# Substitutions at the Interface of a Four-Helix Minibinder

The target was a DUF5655 domain-containing protein, and the sequence used may be one domain of it. The binder was a minibinder of 93 residues. Both are numbered sequentially along the chains shown.

Target sequence: MNLQASGAADCVEARWQRLPTTWRLMHERGGSPVLSRGVLALIEAASAEPSLRRLYPFTTRFTLWFSARTSHPFEVVAPAVEPLPGGRFQVLSPTRKRVIGEADTARAAVALVVAGLAQAPYSDPDSDPDADSDPDA

Starting design: MSFEEILEKSFGYFMENRSPSAEFVLETLLDIVEENKESKSAEEILDLLIKQARKDKKKYGLTNRDIISIAVIVKYHYGLPKEIIEKLVKEFQ

Predicted starting complex, target first:
Amino acid sequence: MNLQASGAADCVEARWQRLPTTWRLMHERGGSPVLSRGVLALIEAASAEPSLRRLYPFTTRFTLWFSARTSHPFEVVAPAVEPLPGGRFQVLSPTRKRVIGEADTARAAVALVVAGLAQAPYSDPDSDPDADSDPDA
Amino acid sequence: MSFEEILEKSFGYFMENRSPSAEFVLETLLDIVEENKESKSAEEILDLLIKQARKDKKKYGLTNRDIISIAVIVKYHYGLPKEIIEKLVKEFQ
Repeated sequence: MNLQASGAADCVEARWQRLPTTWRLMHERGGSPVLSRGVLALIEAASAEPSLRRLYPFTTRFTLWFSARTSHPFEVVAPAVEPLPGGRFQVLSPTRKRVIGEADTARAAVALVVAGLAQAPYSDPDSDPDADSDPDA
Repeated sequence: MSFEEILEKSFGYFMENRSPSAEFVLETLLDIVEENKESKSAEEILDLLIKQARKDKKKYGLTNRDIISIAVIVKYHYGLPKEIIEKLVKEFQ
């Protein structure tokens, strides 16, 4: 992948290209095989959705988030999604305050994220996953 | 912690403890390797990685452990020799 002329679109594409490799390595070497496999499945499903593919994906623990910004501080603009220990998936409001759905597959969970993006304009300006897991540098 | 233990445990550490800033720094270091792998020696790439890692550690308030875990992930992305990454790890211990 060539990143020498990194604009925002190039950074987003590079991130989508690299994130699966990072999570495959973490799955193979990091423990928590059900949860890490779930994150891989979510990344793969989300990368196929045009509305999400334009956003910068990032993760905290096992939660996948979608940012309008490519650098810190991130700006979360879609529902978040994470695997559950039992193999299902949970979709969360951008603030993590509410579960907005659950699904049996990564594809179904990502469909809920896409539906949430189109339906609920970003009305929570502090919808930042940093509250629990992203300290400012 | 020995270098072999670092190699073994860094993925779990990063998976459980990383900040979004640490994920961003990983991308920055991966960019350095990608942009220089065809034109620079492993030692030159190591020097670039150390320099950038020191800058970003300060900028984002990262720990040495964060930087070390990032370096291990970069090693496995690109298959960098153990010896190169061991030198980087020593700079941050």

The binder was modelled as four helices, three of which supplied most of the contacts. On helix 1, Phe11, Phe14 and Met15 lay against a greasy patch of the target built from Trp23, Leu25 and Met26, with Arg29 at its edge and Phe62 close by. The loop after helix 1 placed the binder's Arg18 beside the target's Thr59 and Arg61. Helix 2 began with Pro20, set among the target's Phe58, Thr60 and Phe74, and then presented a row of acidic residues, Glu23, Glu27 and Asp31, to the target's Arg15 and Arg18. Helix 3 contributed Tyr60, which rested on the target's His72. Helix 4 brought Tyr76 and His77 to Thr21, Thr22, Leu25 and Arg29 of the target.

The structures and the outcomes below were all computed by a structure prediction model, and no experiment has confirmed any of them. Each design was compared with the working design, meaning the best one reached by that point, which at first was the starting design.

## 1. p.Glu27Leu and p.Glu34Leu

Design 1 carried two substitutions on helix 2, p.Glu27Leu and p.Glu34Leu, and was predicted to impair binding severely. In the working design, Glu27 formed salt bridges with the target's Arg15 and Arg18, while Glu34 only just reached Arg18. The model could not place the variant reliably, so its new contacts cannot be read. Leucine has no charge to offer two arginines, which probably mattered at position 27, but the pair was not separated here. The working design was unchanged.

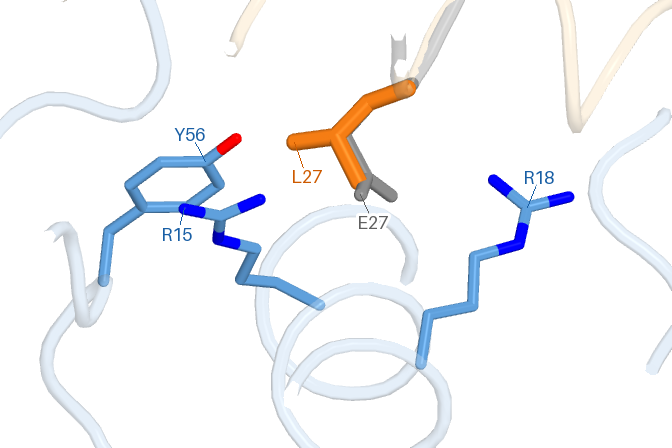
Close-up of p.Glu27Leu laid onto the earlier design's pose, with the old side chain in gray, the new one in orange and the target's Arg15, Arg18 and Tyr56 in blue. Throughout, dashed lines are the polar contacts of just the one model drawn; the text goes by what most predictions agree on, which may be fewer bonds.

## 2. p.Glu27Ala

Design 2 made a single substitution at the same helix 2 position, p.Glu27Ala, and was predicted to impair binding clearly, though not drastically. Both salt bridges disappeared, and the small alanine came only marginally near the target's Arg15, Arg18 and Tyr56. Elsewhere, the binder's Met15 lost its contacts with Trp23 and Gly31, and Glu23 lost a hydrogen bond to the backbone of Thr59. The likeliest reason is the loss of negative charge facing two arginines. The substitution was not kept.

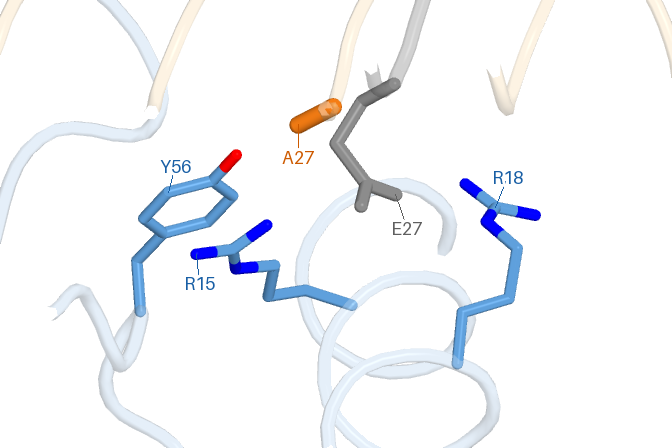
Close-up of p.Glu27Ala beside the target's Arg15, Arg18 and Tyr56.

## 3. p.Glu27Met

Design 3 placed a long, uncharged side chain at the same site, p.Glu27Met, and was predicted to impair binding by a wide margin. Glutamate's contact with the target's Arg15 and its salt bridges to Arg15 and Arg18 were the features at stake. The variant had no dependable modelled position, so what methionine touched is unknown. Methionine is about as long as glutamate, which suggests that length without charge does not suffice here. Glu27 remained.

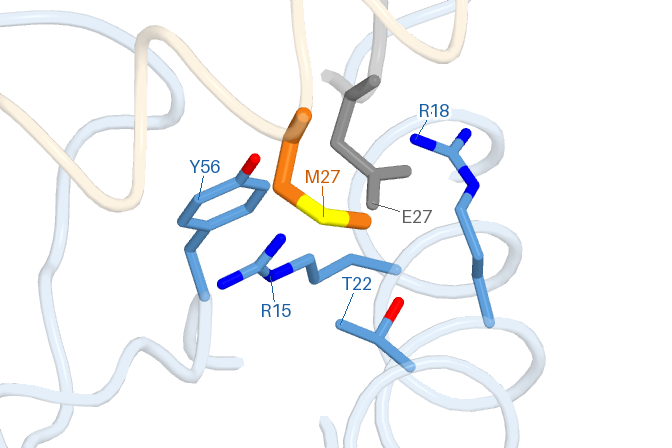
Close-up of p.Glu27Met with the target's Arg15, Arg18, Thr22 and Tyr56.

## 4. p.Glu16Lys

Design 4 reversed a charge near the end of helix 1, p.Glu16Lys, and was predicted to leave binding about unchanged. Glu16 had rested against the target's Phe62. With lysine, that contact gave way to a hydrogen bond from the binder's own backbone at position 16 to the target's Arg61, and His77 on helix 4 lost its contact with Leu25. These small exchanges may roughly have cancelled. With no gain to carry forward, Glu16 was retained.

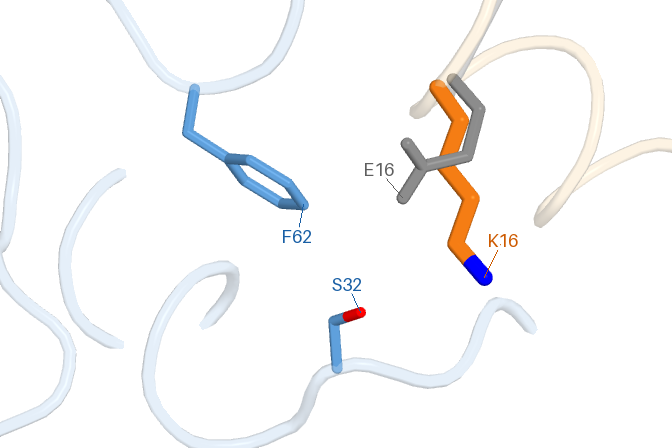
Close-up of p.Glu16Lys near the target's Ser32 and Phe62.

## 5. p.Met15Ile and p.His77Gln

Design 5 combined p.Met15Ile on helix 1 with p.His77Gln on helix 4, and was predicted to improve binding clearly. Ile15 kept Met15's contacts with the target's Trp23, Met26 and Phe62, gave up those with Gly30 and Gly31, and gained one with Arg61. Gln77 kept the hydrogen bond to Thr22 and the contacts with Thr21 and Leu25, and now also lay against Thr22. A polar side chain evidently suited the threonines, but the two changes came together, so the gain cannot be assigned to either. Both were carried forward, and the working design now had Ile15 and Gln77.

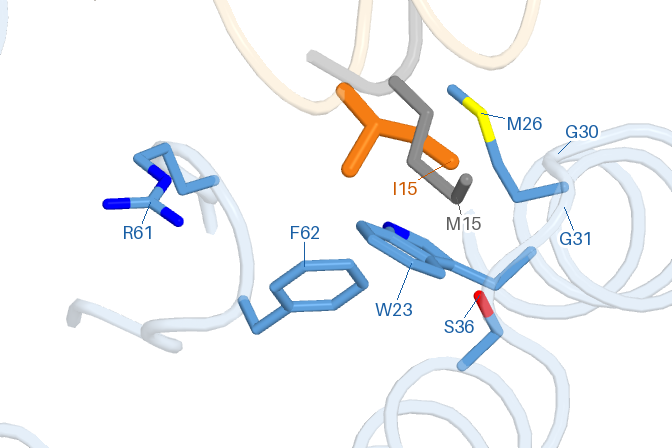
Close-up of p.Met15Ile among the target's Trp23, Met26, Gly30, Gly31, Ser36, Arg61 and Phe62.

## 6. p.Leu26Ile and p.Tyr76Val

Design 6 paired p.Leu26Ile on helix 2 with p.Tyr76Val on helix 4, and was predicted to impair binding severely. Leu26 had only a marginal contact with the target's Thr22, whereas Tyr76 lay across Leu25 and Arg29. No trustworthy placement came back for the variant. Valine lacks the broad aromatic ring that covered Leu25 and Arg29, a plausible part of the loss, but this design does not show which substitution did the harm. Neither was adopted.

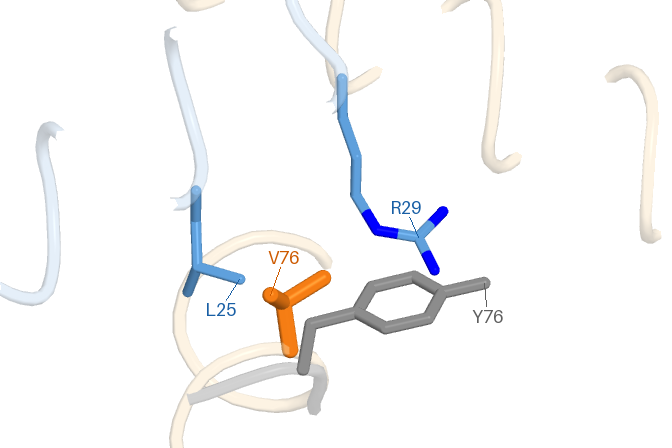
Close-up of p.Tyr76Val laid onto the earlier design's pose, with the target's Leu25 and Arg29.

## 7. p.Tyr60Met and p.Gln77Ile

Design 7 joined p.Tyr60Met on helix 3 to p.Gln77Ile on helix 4, and was predicted to impair binding greatly. Tyr60 had rested on the target's His72, and Gln77 had touched Thr21, Thr22 and Leu25 while hydrogen-bonding to Thr22. Once again the model gave no placement worth interpreting. Isoleucine cannot form a side-chain hydrogen bond to Thr22, and methionine has no ring to set against His72; either could have contributed. The working design kept Tyr60 and Gln77.

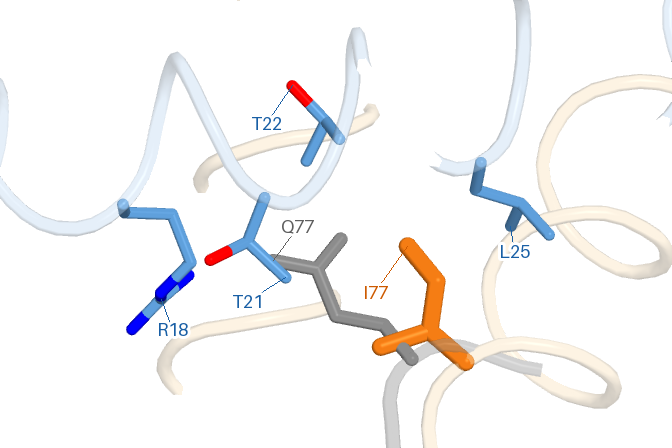
Close-up of p.Gln77Ile with the target's Arg18, Thr21, Thr22 and Leu25.

## 8. p.Glu27Asp

Design 8 shortened the acidic side chain on helix 2 while keeping its charge, p.Glu27Asp, and was predicted to impair binding severely. Asp27 still formed salt bridges with the target's Arg15 and Arg18, and added a hydrogen bond to Tyr56 and another from its own backbone to Arg18. It lost its packing against Arg15, and the binder's Arg18 lost its hydrogen bond to the backbone of the target's Arg61. The shorter reach may have disturbed the fit, but the contacts do not explain so large a drop. Glutamate stayed.

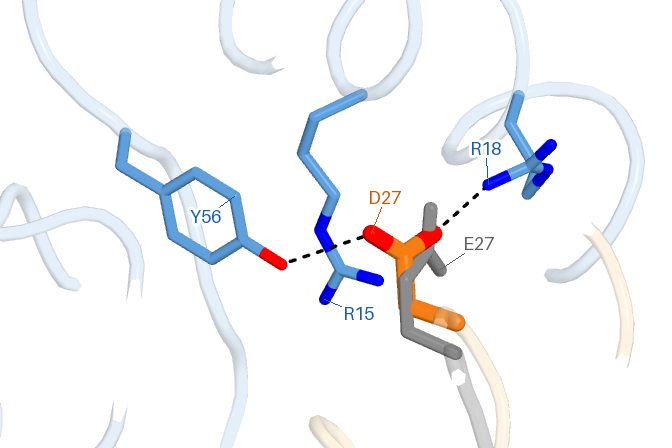
Close-up of p.Glu27Asp beside the target's Arg15, Arg18 and Tyr56.

## 9. p.Glu23Asp

Design 9 made the same shortening one helical turn earlier, p.Glu23Asp, and was predicted to impair binding clearly. Glu23 had touched the target's Arg15, formed a salt bridge with it and hydrogen-bonded to Thr59. Asp23 kept only the salt bridge. The binder's Arg18 also lost its hydrogen bond to the backbone of Arg61, while Ile73 gained a contact with Met26. A side chain one carbon shorter probably could not serve Arg15 and Thr59 together. The change was dropped.

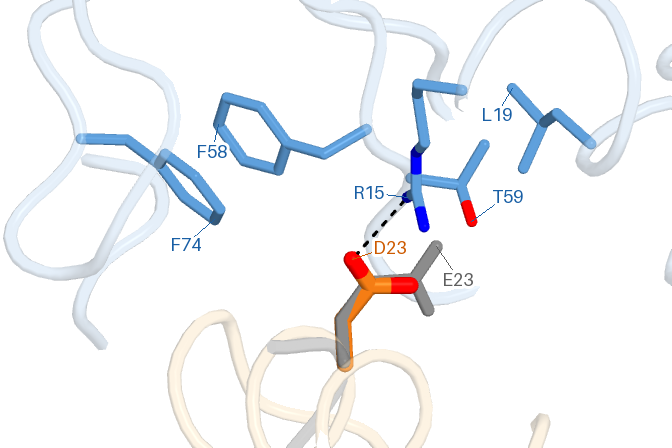
Close-up of p.Glu23Asp with the target's Arg15, Leu19, Phe58, Thr59 and Phe74.

## 10. p.Glu8Asn

Design 10 replaced a charged residue early in helix 1 with a neutral one, p.Glu8Asn, and was predicted to make almost no difference to binding. Glu8 sat at the fringe of the interface, only grazing the target's Arg29, and Asn8 did the same. With so little contact to lose, removing the charge apparently cost little. The working design kept Glu8.

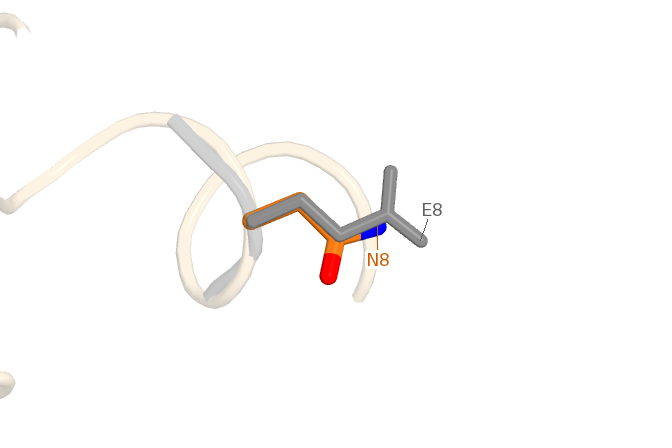
Close-up of p.Glu8Asn, with no target residue near enough to be drawn.

## 11. p.Phe11Met

Design 11 exchanged an aromatic side chain on helix 1 for a flexible one, p.Phe11Met, and was predicted to impair binding severely. Met11 kept all of Phe11's contacts, with the target's Leu25, Met26 and Arg29, and even added Gly30. Elsewhere, Ile15 lost Arg61 and Gln77 lost Leu25. The list of contacts at position 11 therefore does not explain the fall; loss of the aromatic ring is a reasonable suspect. Phe11 was retained.

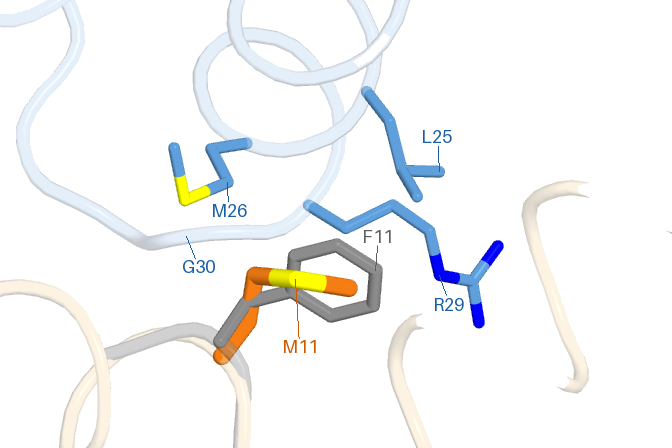
Close-up of p.Phe11Met with the target's Leu25, Met26, Arg29 and Gly30.

## 12. p.Ser21Thr and p.Gln77Met

Design 12 combined p.Ser21Thr near the start of helix 2 with p.Gln77Met on helix 4, and was predicted to impair binding by a wide margin. Thr21 exchanged Ser21's contact with the target's His72 for a hydrogen bond to the same residue. Met77 still touched Thr21, Thr22 and Leu25 of the target but lost the hydrogen bond to Thr22. The binder's Arg18 moved as well, leaving the backbone of Arg61 and coming close to the target's Arg15, where like charges would repel. The lost hydrogen bond and this repulsion may both have counted, though the two substitutions were not tested apart. Neither was kept.

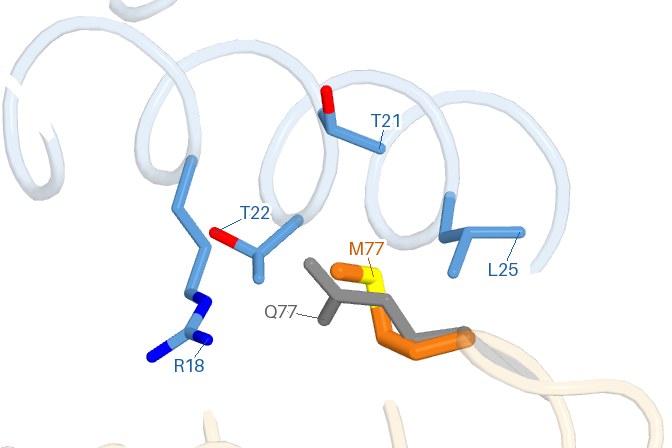
Close-up of p.Gln77Met with the target's Arg18, Thr21, Thr22 and Leu25.

## 13. p.Tyr60Phe and p.Ile73Met

Design 13 paired p.Tyr60Phe on helix 3 with p.Ile73Met on helix 4, and was predicted to impair binding severely. Tyr60 had lain against the target's His72, and Ile73 had come only marginally near Met26. The model offered no position for the variant that could be relied on. Phenylalanine keeps the ring and loses only the hydroxyl group, so that polar group may matter, but the earlier contacts do not account for the size of the drop, and the pair leaves the cause open. The working design was unchanged.

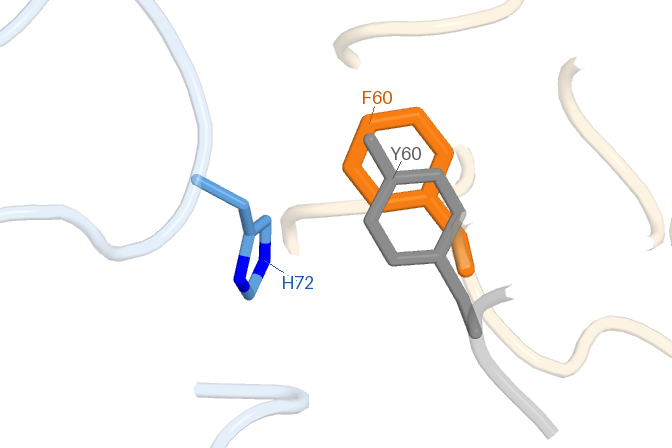
Close-up of p.Tyr60Phe beside the target's His72.

## 14. p.Ile15Trp and p.Arg18Asn

Design 14 changed helix 1 and the loop after it, p.Ile15Trp with p.Arg18Asn, and was predicted to impair binding severely. Trp15 held on to the target's Trp23, Met26 and Phe62, lost Arg61, and spread onto Gly30, Ser32 and Ser36. Asn18 kept hydrogen bonds to the backbones of Thr59 and Arg61 but lost the one to Thr59's side chain. Tryptophan is much larger than isoleucine and may have crowded the site, but the data do not separate its effect from that of Asn18. Both substitutions were set aside.

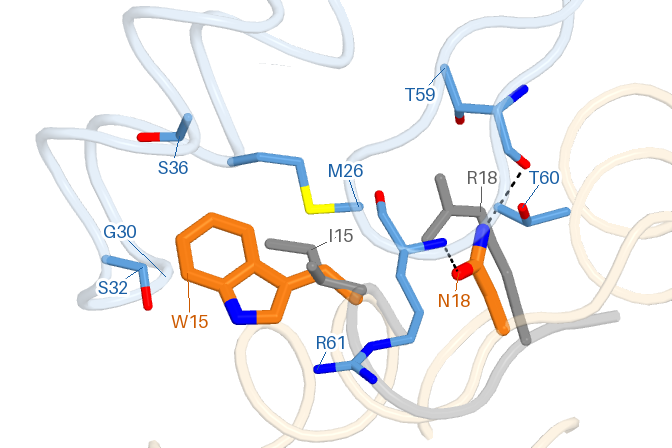
Close-up of p.Ile15Trp and p.Arg18Asn with the target's Met26, Gly30, Ser32, Ser36, Thr59, Thr60 and Arg61.

## 15. p.Leu26Val

Design 15 trimmed a helix 2 side chain by one carbon, p.Leu26Val, and was predicted to impair binding severely. Leu26 had scarcely met the target, coming just within reach of Thr22, and the variant could not be placed with confidence. So slight a contact cannot explain so large an effect, and its cause remains unknown. Leu26 was kept.

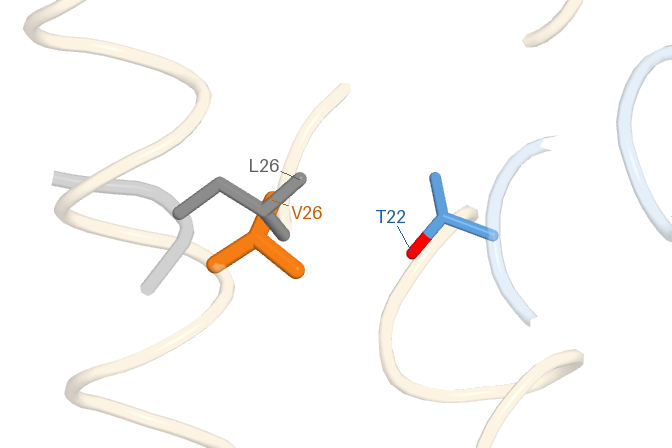
Close-up of p.Leu26Val near the target's Thr22.

## 16. p.Phe24Glu and p.Leu30Asn

Design 16 put polar side chains at two helix 2 positions, p.Phe24Glu and p.Leu30Asn, and was predicted to impair binding severely. Phe24 had covered the target's Ser71, His72 and Phe74, and Leu30 had leaned on Arg18. The variant's position was too uncertain to interpret. Replacing an aromatic ring beside Phe74 with a charged group would be expected to cost hydrophobic contact, although Asn30 may share the blame. Neither was carried forward.

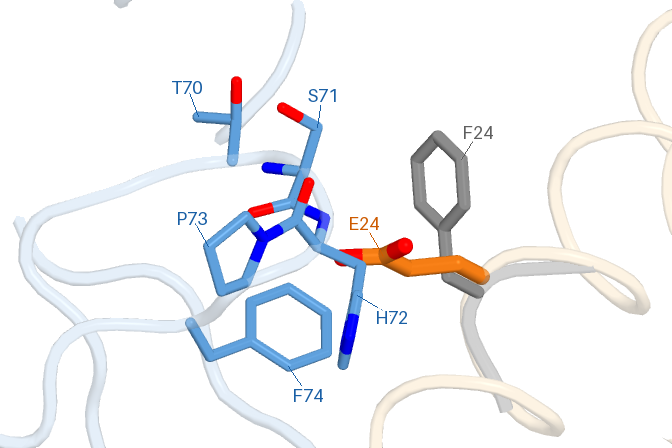
Close-up of p.Phe24Glu laid onto the earlier design's pose, with the target's Thr70, Ser71, His72, Pro73 and Phe74.

## 17. p.Arg18Ser

Design 17 replaced the long, charged loop residue with a small polar one, p.Arg18Ser, and was predicted to improve binding clearly. The binder's Arg18 had hydrogen-bonded to Thr59 and to the backbones of Thr59 and Arg61, and had touched Thr59 and Thr60. Ser18 kept only the hydrogen bond to the backbone of Arg61. The gain thus came despite fewer contacts; one possible reason is that a positive charge no longer sat beside the target's own Arg61. Ser18 joined Ile15 and Gln77 in the working design.

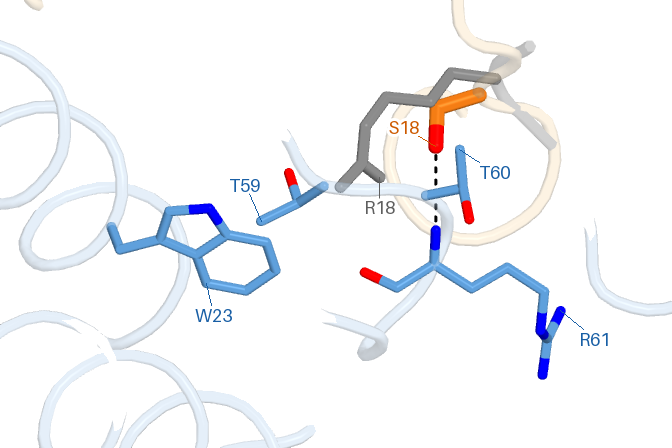
Close-up of p.Arg18Ser with the target's Trp23, Thr59, Thr60 and Arg61.

## 18. p.Ile15Met

Design 18 restored the original helix 1 residue in the new setting, p.Ile15Met, and was predicted to leave binding about unchanged. Met15 kept the target's Trp23, Met26 and Phe62, and exchanged Arg61 for Gly30. Both side chains are hydrophobic and of moderate size, which may be why the site accepted either. Ile15 was retained.

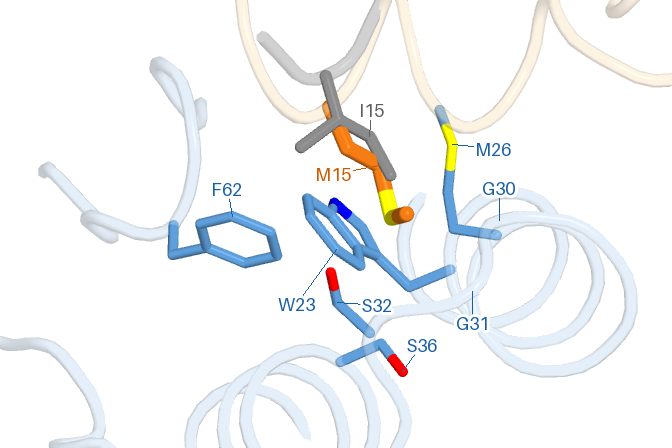
Close-up of p.Ile15Met among the target's Trp23, Met26, Gly30, Gly31, Ser32, Ser36 and Phe62.

## The best design

The best of the series was design 17, which differed from the starting design by p.Met15Ile, p.Arg18Ser and p.His77Gln. Together these were predicted to improve binding greatly over the start.

Best design: MSFEEILEKSFGYFIENSSPSAEFVLETLLDIVEENKESKSAEEILDLLIKQARKDKKKYGLTNRDIISIAVIVKYQYGLPKEIIEKLVKEFQ

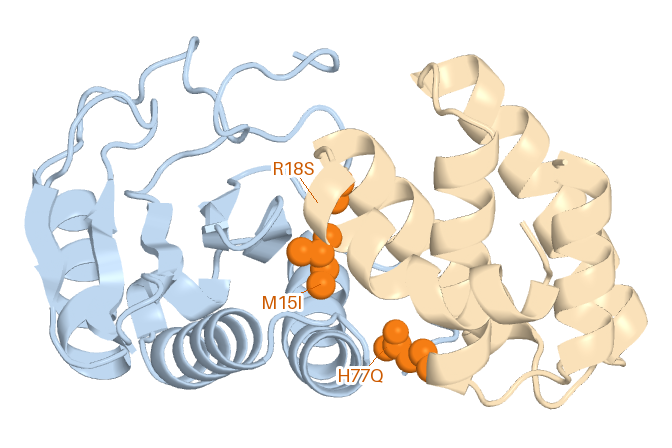
The whole final complex, with the target in pale blue, the binder in pale orange and the side chains that differ from the start as orange spheres.

## What this target wants from a binder

The predictions favored a binder that matches two kinds of surface. Against the target's Arg15 and Arg18, helix 2 needs acidic side chains of the right length. At position 27, alanine, methionine and aspartate were each predicted to be worse than glutamate on their own, so neither length nor charge alone was enough. At position 23, aspartate was also predicted to be weaker. Asp31, which formed a salt bridge with the target's Arg18, was never varied.

Against Leu25, Met26 and Arg29, helix 1 favored an aromatic residue at position 11. Position 15 accepted isoleucine or methionine about equally, while tryptophan appeared only in a failed pair. Tyr76, Tyr60 and Phe24 also look worth keeping as aromatics, but each was changed only alongside another residue, so that advice is provisional. Position 77 seems to want a polar side chain that can hydrogen-bond to the target's Thr22; isoleucine and methionine there both coincided with large predicted losses, again in pairs.

In the loop, a small polar residue at position 18 was favored over arginine near the target's Arg61. The edge of the interface was more forgiving, as the changes at positions 8 and 16 showed. Leu26 is a caution: it hardly met the target, yet replacing it with valine was predicted to be very costly. On this evidence, the things to avoid are uncharged or shortened side chains facing the arginine pair, loss of the aromatic ring at position 11, and the assumption that more contacts mean a better predicted interface.